Side-chain swaps in a nanobody against dihydrodiol dehydrogenase

The target, an actinomycete dihydrodiol dehydrogenase or possibly one domain of it: MTIIHNEGQDPIIQIANEFTVIQVSYTSTGQRERLLVSSPRLGFQTLLDPLQLESLTWQPPEMYSKLLDTPYGPGTELNARPLSALLGKD

The starting nanobody: QVQLQESGGGLVQAGGSLRVSCAASGRDVSDYNFAWFRQAPGKEREFLAAMLVNGTALYGDSVRGRFTISRDYAKNSVDLQLDGLRPEDTAVYYCAAGEVGRFNVYRGENGYWGQGTQVTVSS

The two are predicted to dock like this:
């Protein structure tokens, strides 16, 4: 675990293993608190609010395995396709 | 939905500086991740820098230390300061922005794009 300190920003928590690195930081917009979860390897990010984060505390481990088990990642067309591409028109 | 317009390009001599700007309309610049790219004729589009919603800046290896990305809230823009310019930096500079969770800052996939601004560096 690494904590990255940048002037004028909240600290960034970095977690890594032999496959990837992830960065997590606090952010807020209009008093709405979020965590920014960033993949520096892939160039993708997501924002999670407290309700979304709470929902993770009650997910079985199999949910996370399913997210990794099929090509649902950013490189798969199945989960990233716009509706028009699924209908064969764009 | 956001509309982007780049500006600030032009002709500059080697070693000079330019500031290119990406003005956002329709939405606040802090609502999106932004990325700057460039493309020279016959070359692939190259990632230069990104500004994440939390203010984190990311830089491509070729421009680290020479280019600086920042947000200008008064102009509602994301700017890229280009210092130490070389003839190899000659390209069309593009801005892209997109929603967190859909937009890839390194590739520009699922982003809104500007029309680009030409930067020409003479020897």

The site on the target lay mostly on strands, including the stretch from Gly43 to Leu47, with Gln9 and Pro40 to Leu42 in loops. It mixed hydrophobic side chains such as Ile12 and Leu36 with polar ones and the basic Arg32 and Arg34. Residues are numbered sequentially along each chain, not by an antibody scheme. All structures and binding changes were computed, and none was confirmed by measurement.

1. Computationally, the binder carrying glutamine in place of Gly101 and lysine in place of Tyr106, both in CDR3, bound favorably compared with the starting design. The start had no reliable placement on the target. Now Gln101 lay against target Thr46 and hydrogen-bonded to it, while Lys106 rested on target Gly43. Neither swap could be credited separately, and the pair became the working design.

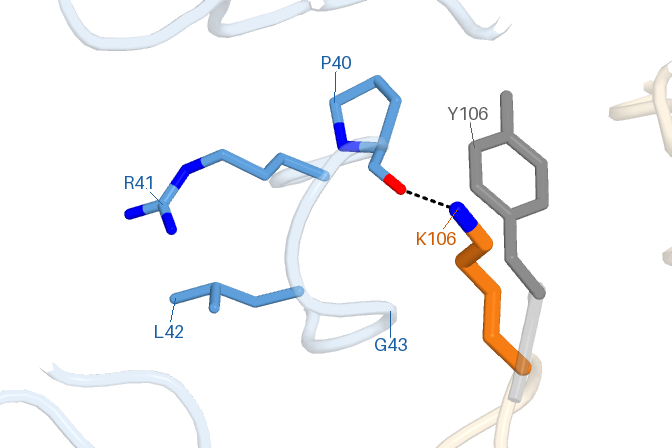
Lysine in place of Tyr106 beside target Pro40 to Gly43, with the old side chain gray, the new one orange and target residues blue. The close-ups each come from a single predicted structure, whose polar contacts are dashed; the description keeps to bonds found in a majority of the models.

2. Consider alanine in place of Asn104 with asparagine in place of Val105, which greatly worsened predicted binding. In CDR3, Asn104 had hydrogen-bonded to the backbone of target Leu42 and covered Gly43 and Phe44, while Val105 had paired backbones with target Gly43. The candidate found no convincing placement, perhaps partly because alanine cannot supply that side-chain bond.

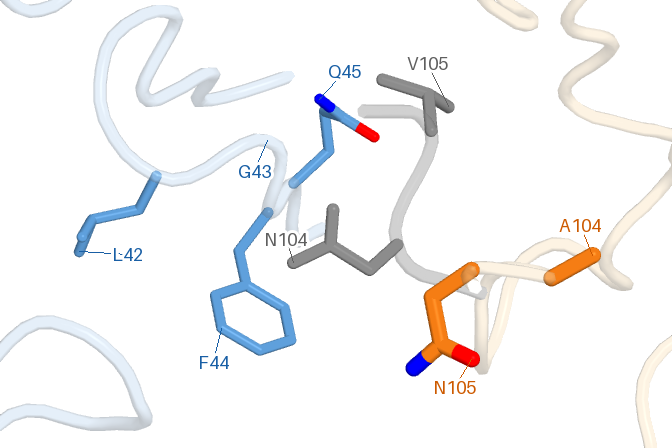
Alanine at 104 and asparagine at 105, laid onto the earlier pose beside target Leu42 to Gln45.

3. Introduced into the binder, glycine in place of Asn33 (CDR1) and alanine in place of Val100 (CDR3) gave a much improved predicted affinity. Position 33 gave up its hydrogen bond to target Gln45, while Ala100 still met target Gln45 and Leu47. The binder shifted, losing contacts with target Tyr26 and Thr27, but its Asp31 gained a salt bridge to target Arg34 and its Val53 backbone bonded to Gln45. The smaller side chains may together have allowed a better fit. Both were carried forward.

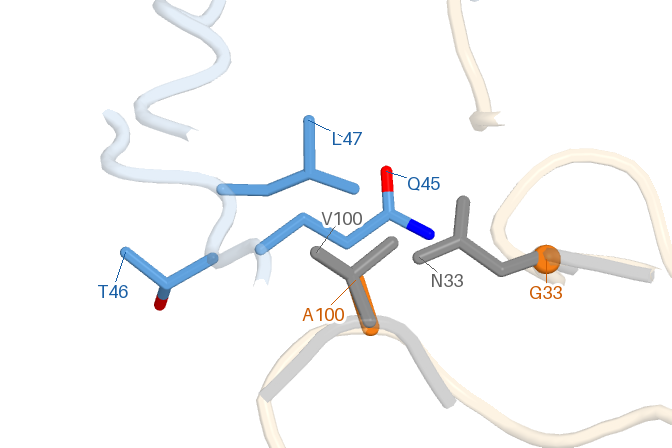
Alanine at 100 and glycine at 33 near target Gln45 to Leu47, with the old binder laid onto the new pose.

4. The variant with glutamine in place of Val105 lost predicted affinity. It kept the backbone bond to target Gly43 and added a hydrogen bond to target Gln45, but no longer nestled against the glycine. The new polar contact apparently did not repay the loss of valine's nonpolar fit.

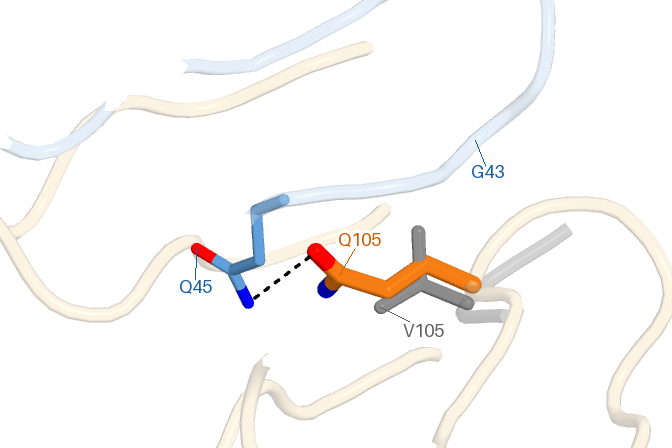
Glutamine in place of Val105, with target Gly43 and Gln45.

5. Computationally, the binder carrying proline in place of Val105 bound far less favorably than the working design. Proline has no amide hydrogen and restricts the backbone, which plausibly explains why the bond to target Gly43 vanished. The binder moved, its Asn54 leaving target Gln9 and Ser25 for Ile12 and Gln23.

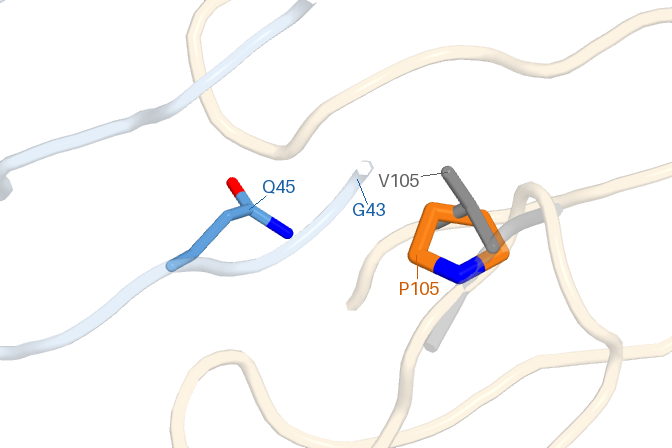
Proline at 105 near target Gly43 and Gln45, with the old binder laid onto the new pose.

6. Consider isoleucine in place of Thr56 (CDR2) with methionine in place of Arg107 (CDR3), which sharply worsened modelled binding. Lacking a hydroxyl, Ile56 traded a hydrogen bond to target Gln9 for contact with Ile12, and the binder's Asn54 backbone also released Gln9. Arg107 had only grazed target Thr76, and methionine found no steady partner. The Gln9 bonds seemed the likelier loss, although the missing charge could also have mattered.

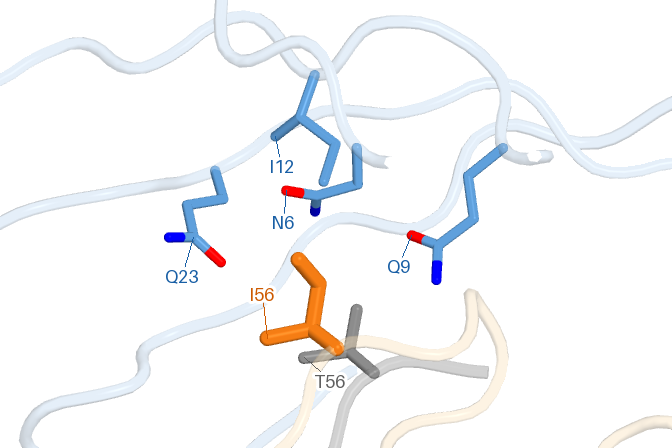
Isoleucine in place of Thr56, with target Asn6, Gln9, Ile12 and Gln23.

7. Introduced alone, asparagine in place of Ala100 compromised the predicted affinity. It touched target Gln45, Thr46 and Leu47 and added a hydrogen bond to the Leu47 backbone, while binder Gln101 bonded to Thr46. These gains did not explain the result; burying a polar amide may have cost more than it returned.

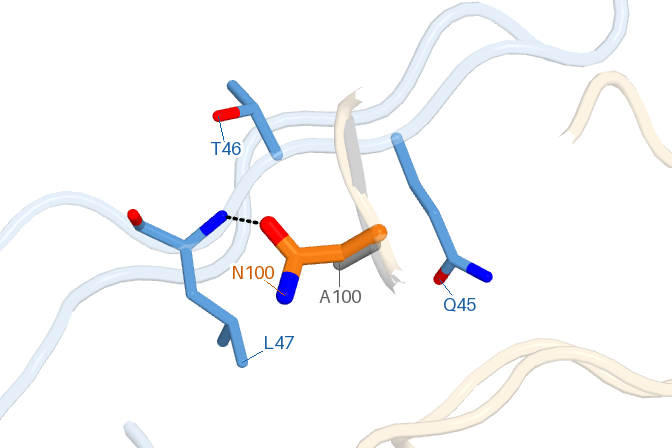
Asparagine in place of Ala100, with target Gln45 to Leu47.

8. The variant with tyrosine in place of Asp31 (CDR1) and aspartate in place of Asn54 (CDR2) lost much of its predicted affinity and had no dependable placement. Tyrosine removed the charge that had paired with target Arg34. Aspartate put a charge where neutral Asn54 had bonded to target Ser25 and leaned on hydrophobic Leu36. Either could have been responsible.

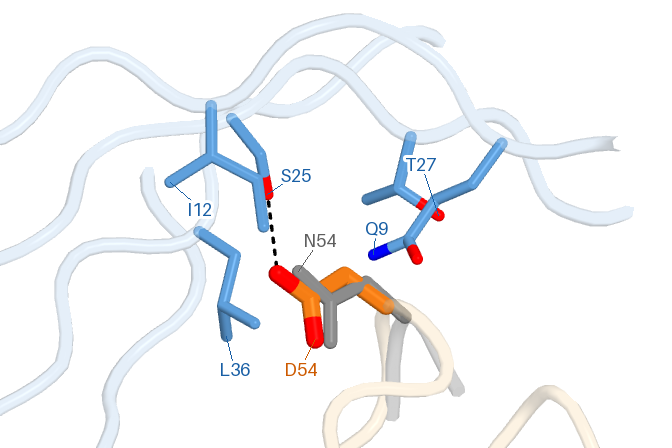
Aspartate in place of Asn54, with target residues including Gln9, Ser25 and Leu36.

9. Computationally, the binder carrying phenylalanine in place of Asn54 and histidine in place of Asn104 bound much less favorably than the working design. No credible complex emerged. The asparagines had hydrogen-bonded to target Ser25 and the Leu42 backbone respectively, and bulkier rings may have suited one or both positions poorly.

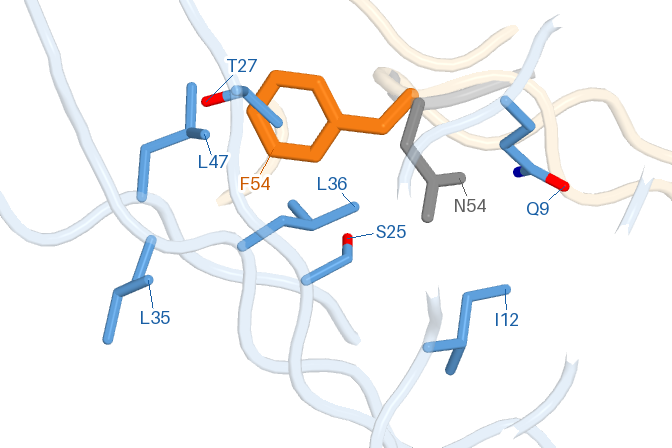
Phenylalanine at 54, laid onto the earlier pose near target Gln9, Ser25 and Leu36.

10. Consider histidine in place of Thr56 with glycine in place of Asn104, which severely worsened expected binding. The swaps removed the side chains that had bonded to target Gln9 and Leu42, and glycine may also have loosened CDR3. The binder's position became too uncertain to assign new contacts.

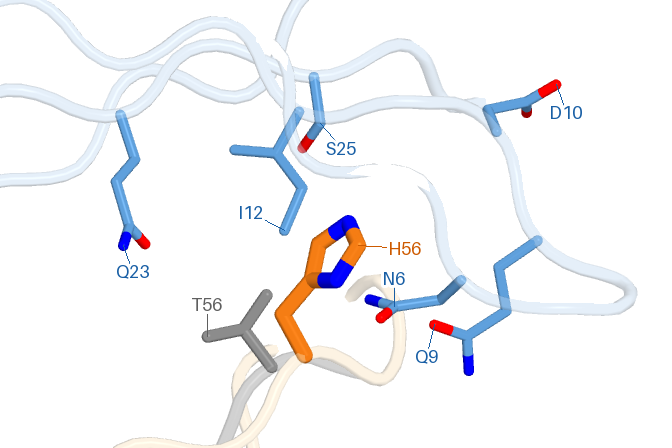
Histidine in place of Thr56, with target residues including Gln9, Ile12 and Gln23.

11. Introduced together, glutamine in place of Val53 (CDR2) and threonine in place of Asn104 badly compromised the computed affinity. Gln53 kept valine's contacts with target Leu36 and Gln45 but lost Leu47, and Thr104 merely brushed target Phe44, without the Leu42 bond. The binder shifted, and its Asp31 parted from target Arg34. Both hydrophobic and polar anchoring appeared to suffer.

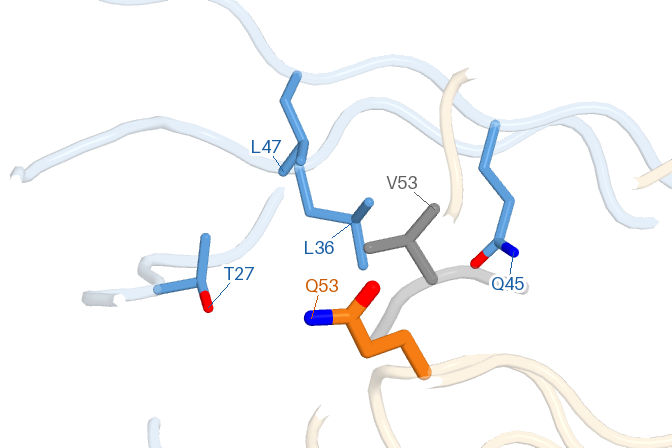
Glutamine in place of Val53, with target Thr27, Leu36, Gln45 and Leu47.

12. The variant with asparagine in place of Ala100 and arginine in place of Val105 lost a great deal of predicted affinity and could not be placed reliably. Asn100 alone had done less harm, which implicated the arginine, by itself or in combination. A long, charged side chain probably fitted poorly where valine had lain against target Gly43.

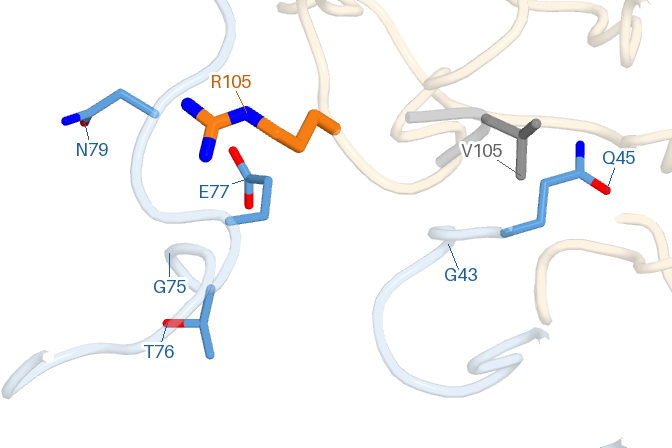
Arginine at 105, laid onto the earlier pose near target Gly43, Gln45 and Gly75 to Glu77.

13. Computationally, the binder carrying threonine in place of Asp31 and tryptophan in place of Thr56 bound unfavorably compared with the working design. In a shifted complex, Trp56 spread over target Ile4, Gln23, Pro40, Leu87 and Lys89 and bonded to the Leu87 backbone. This broad contact apparently did not make up for losing the salt bridge to target Arg34 and the hydrogen bonds to Gln9 and Ser25.

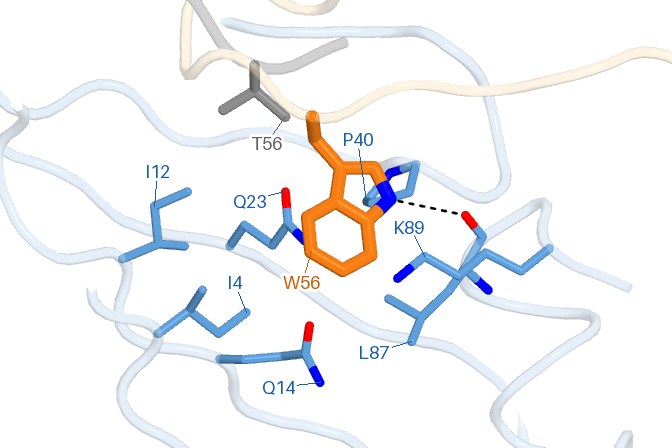
Tryptophan in place of Thr56, with target residues including Ile4, Gln23, Pro40, Leu87 and Lys89.

14. Consider tyrosine in place of Asn104, which greatly worsened predicted binding and left no trustworthy placement. This candidate isolated position 104, previously changed only alongside other swaps. The large ring presumably could not reproduce the compact amide's bond to the target's Leu42 backbone or its fit against Gly43 and Phe44.

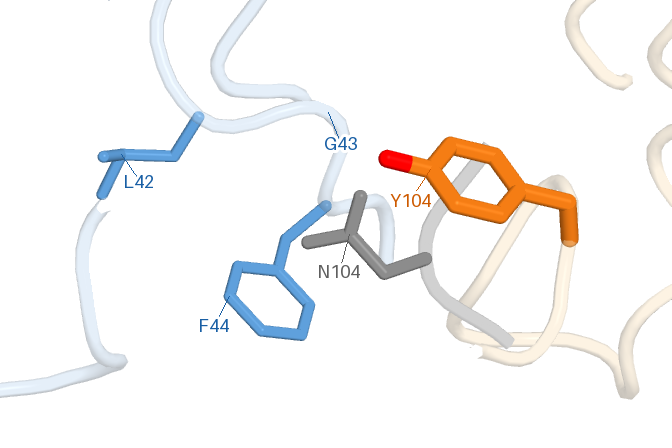
Tyrosine at 104, laid onto the earlier pose beside target Leu42 to Phe44.

15. Introduced into the binder, glycine in place of Gln101 improved the predicted affinity. Restoring the starting residue kept the backbone pairing with target Gln45 and dropped the side-chain contact with Thr46. The contacts did not explain the gain, though glycine may have eased the loop's conformation. This became the working design.

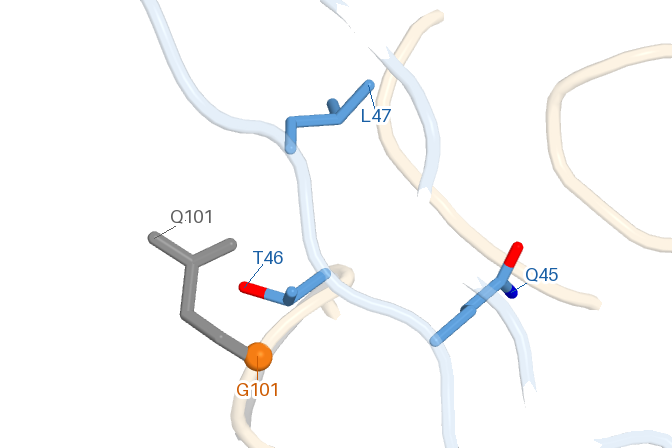
Glycine in place of Gln101, with target Gln45 to Leu47.

16. The variant with serine in place of Gly55 (CDR2) and glycine in place of Ala100 suffered a large loss of predicted affinity. Where Gly55 had only skimmed target Gln9, the Ser55 backbone bonded to it, but binder Asn54 and Thr56 lost their own bonds there. Without a methyl group, Gly100 left target Leu47 and scarcely reached Gln45 and Thr46. Either disturbance could have contributed.

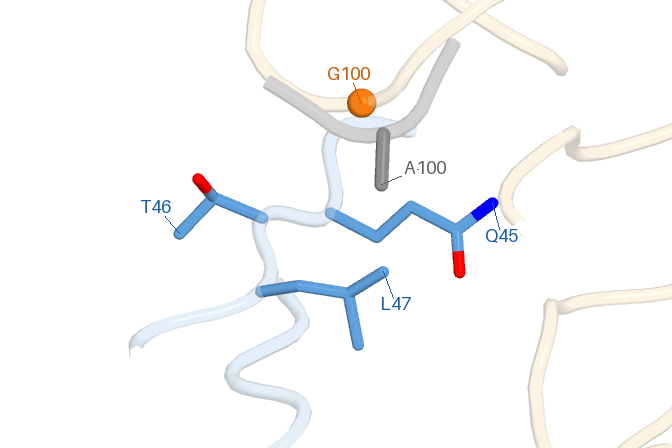
Glycine in place of Ala100, with target Gln45 to Leu47.

The best design was candidate 15, which differed from the start by Gly33, Ala100 and Lys106. It was predicted to bind far better than the start, with moderate confidence in its interface.

Its sequence: QVQLQESGGGLVQAGGSLRVSCAASGRDVSDYGFAWFRQAPGKEREFLAAMLVNGTALYGDSVRGRFTISRDYAKNSVDLQLDGLRPEDTAVYYCAAGEAGRFNVKRGENGYWGQGTQVTVSS

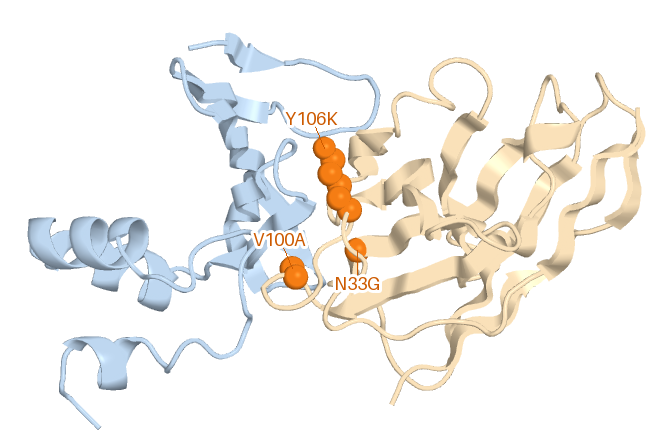
The whole final complex, with the target pale blue, the binder pale orange and the side chains that differ from the start as orange spheres.

The predictions favored a CDR3 that paired backbones with the target, binder Gly101 with target Gln45 and binder Val105 with target Gly43. Around that pairing they preferred a small nonpolar alanine at 100, glycine over glutamine at 101, asparagine's compact amide at 104 and nonpolar valine at 105. Lys106, which reached the backbone of target Pro40 and Arg41, and Gly33 belonged to the favored design, but neither was tested alone.

Elsewhere, on the weaker evidence of paired swaps, they favored an acid at binder position 31 facing target Arg32 and Arg34, a hydrophobic residue at 53 against target Leu36 and Leu47, and small, neutral hydrogen-bonding side chains at 54 and 56 toward target Ser25 and Gln9. They argued against replacing Asn104, putting proline or long polar side chains at 105, and trading the established hydrogen bonds and salt bridges for bulk.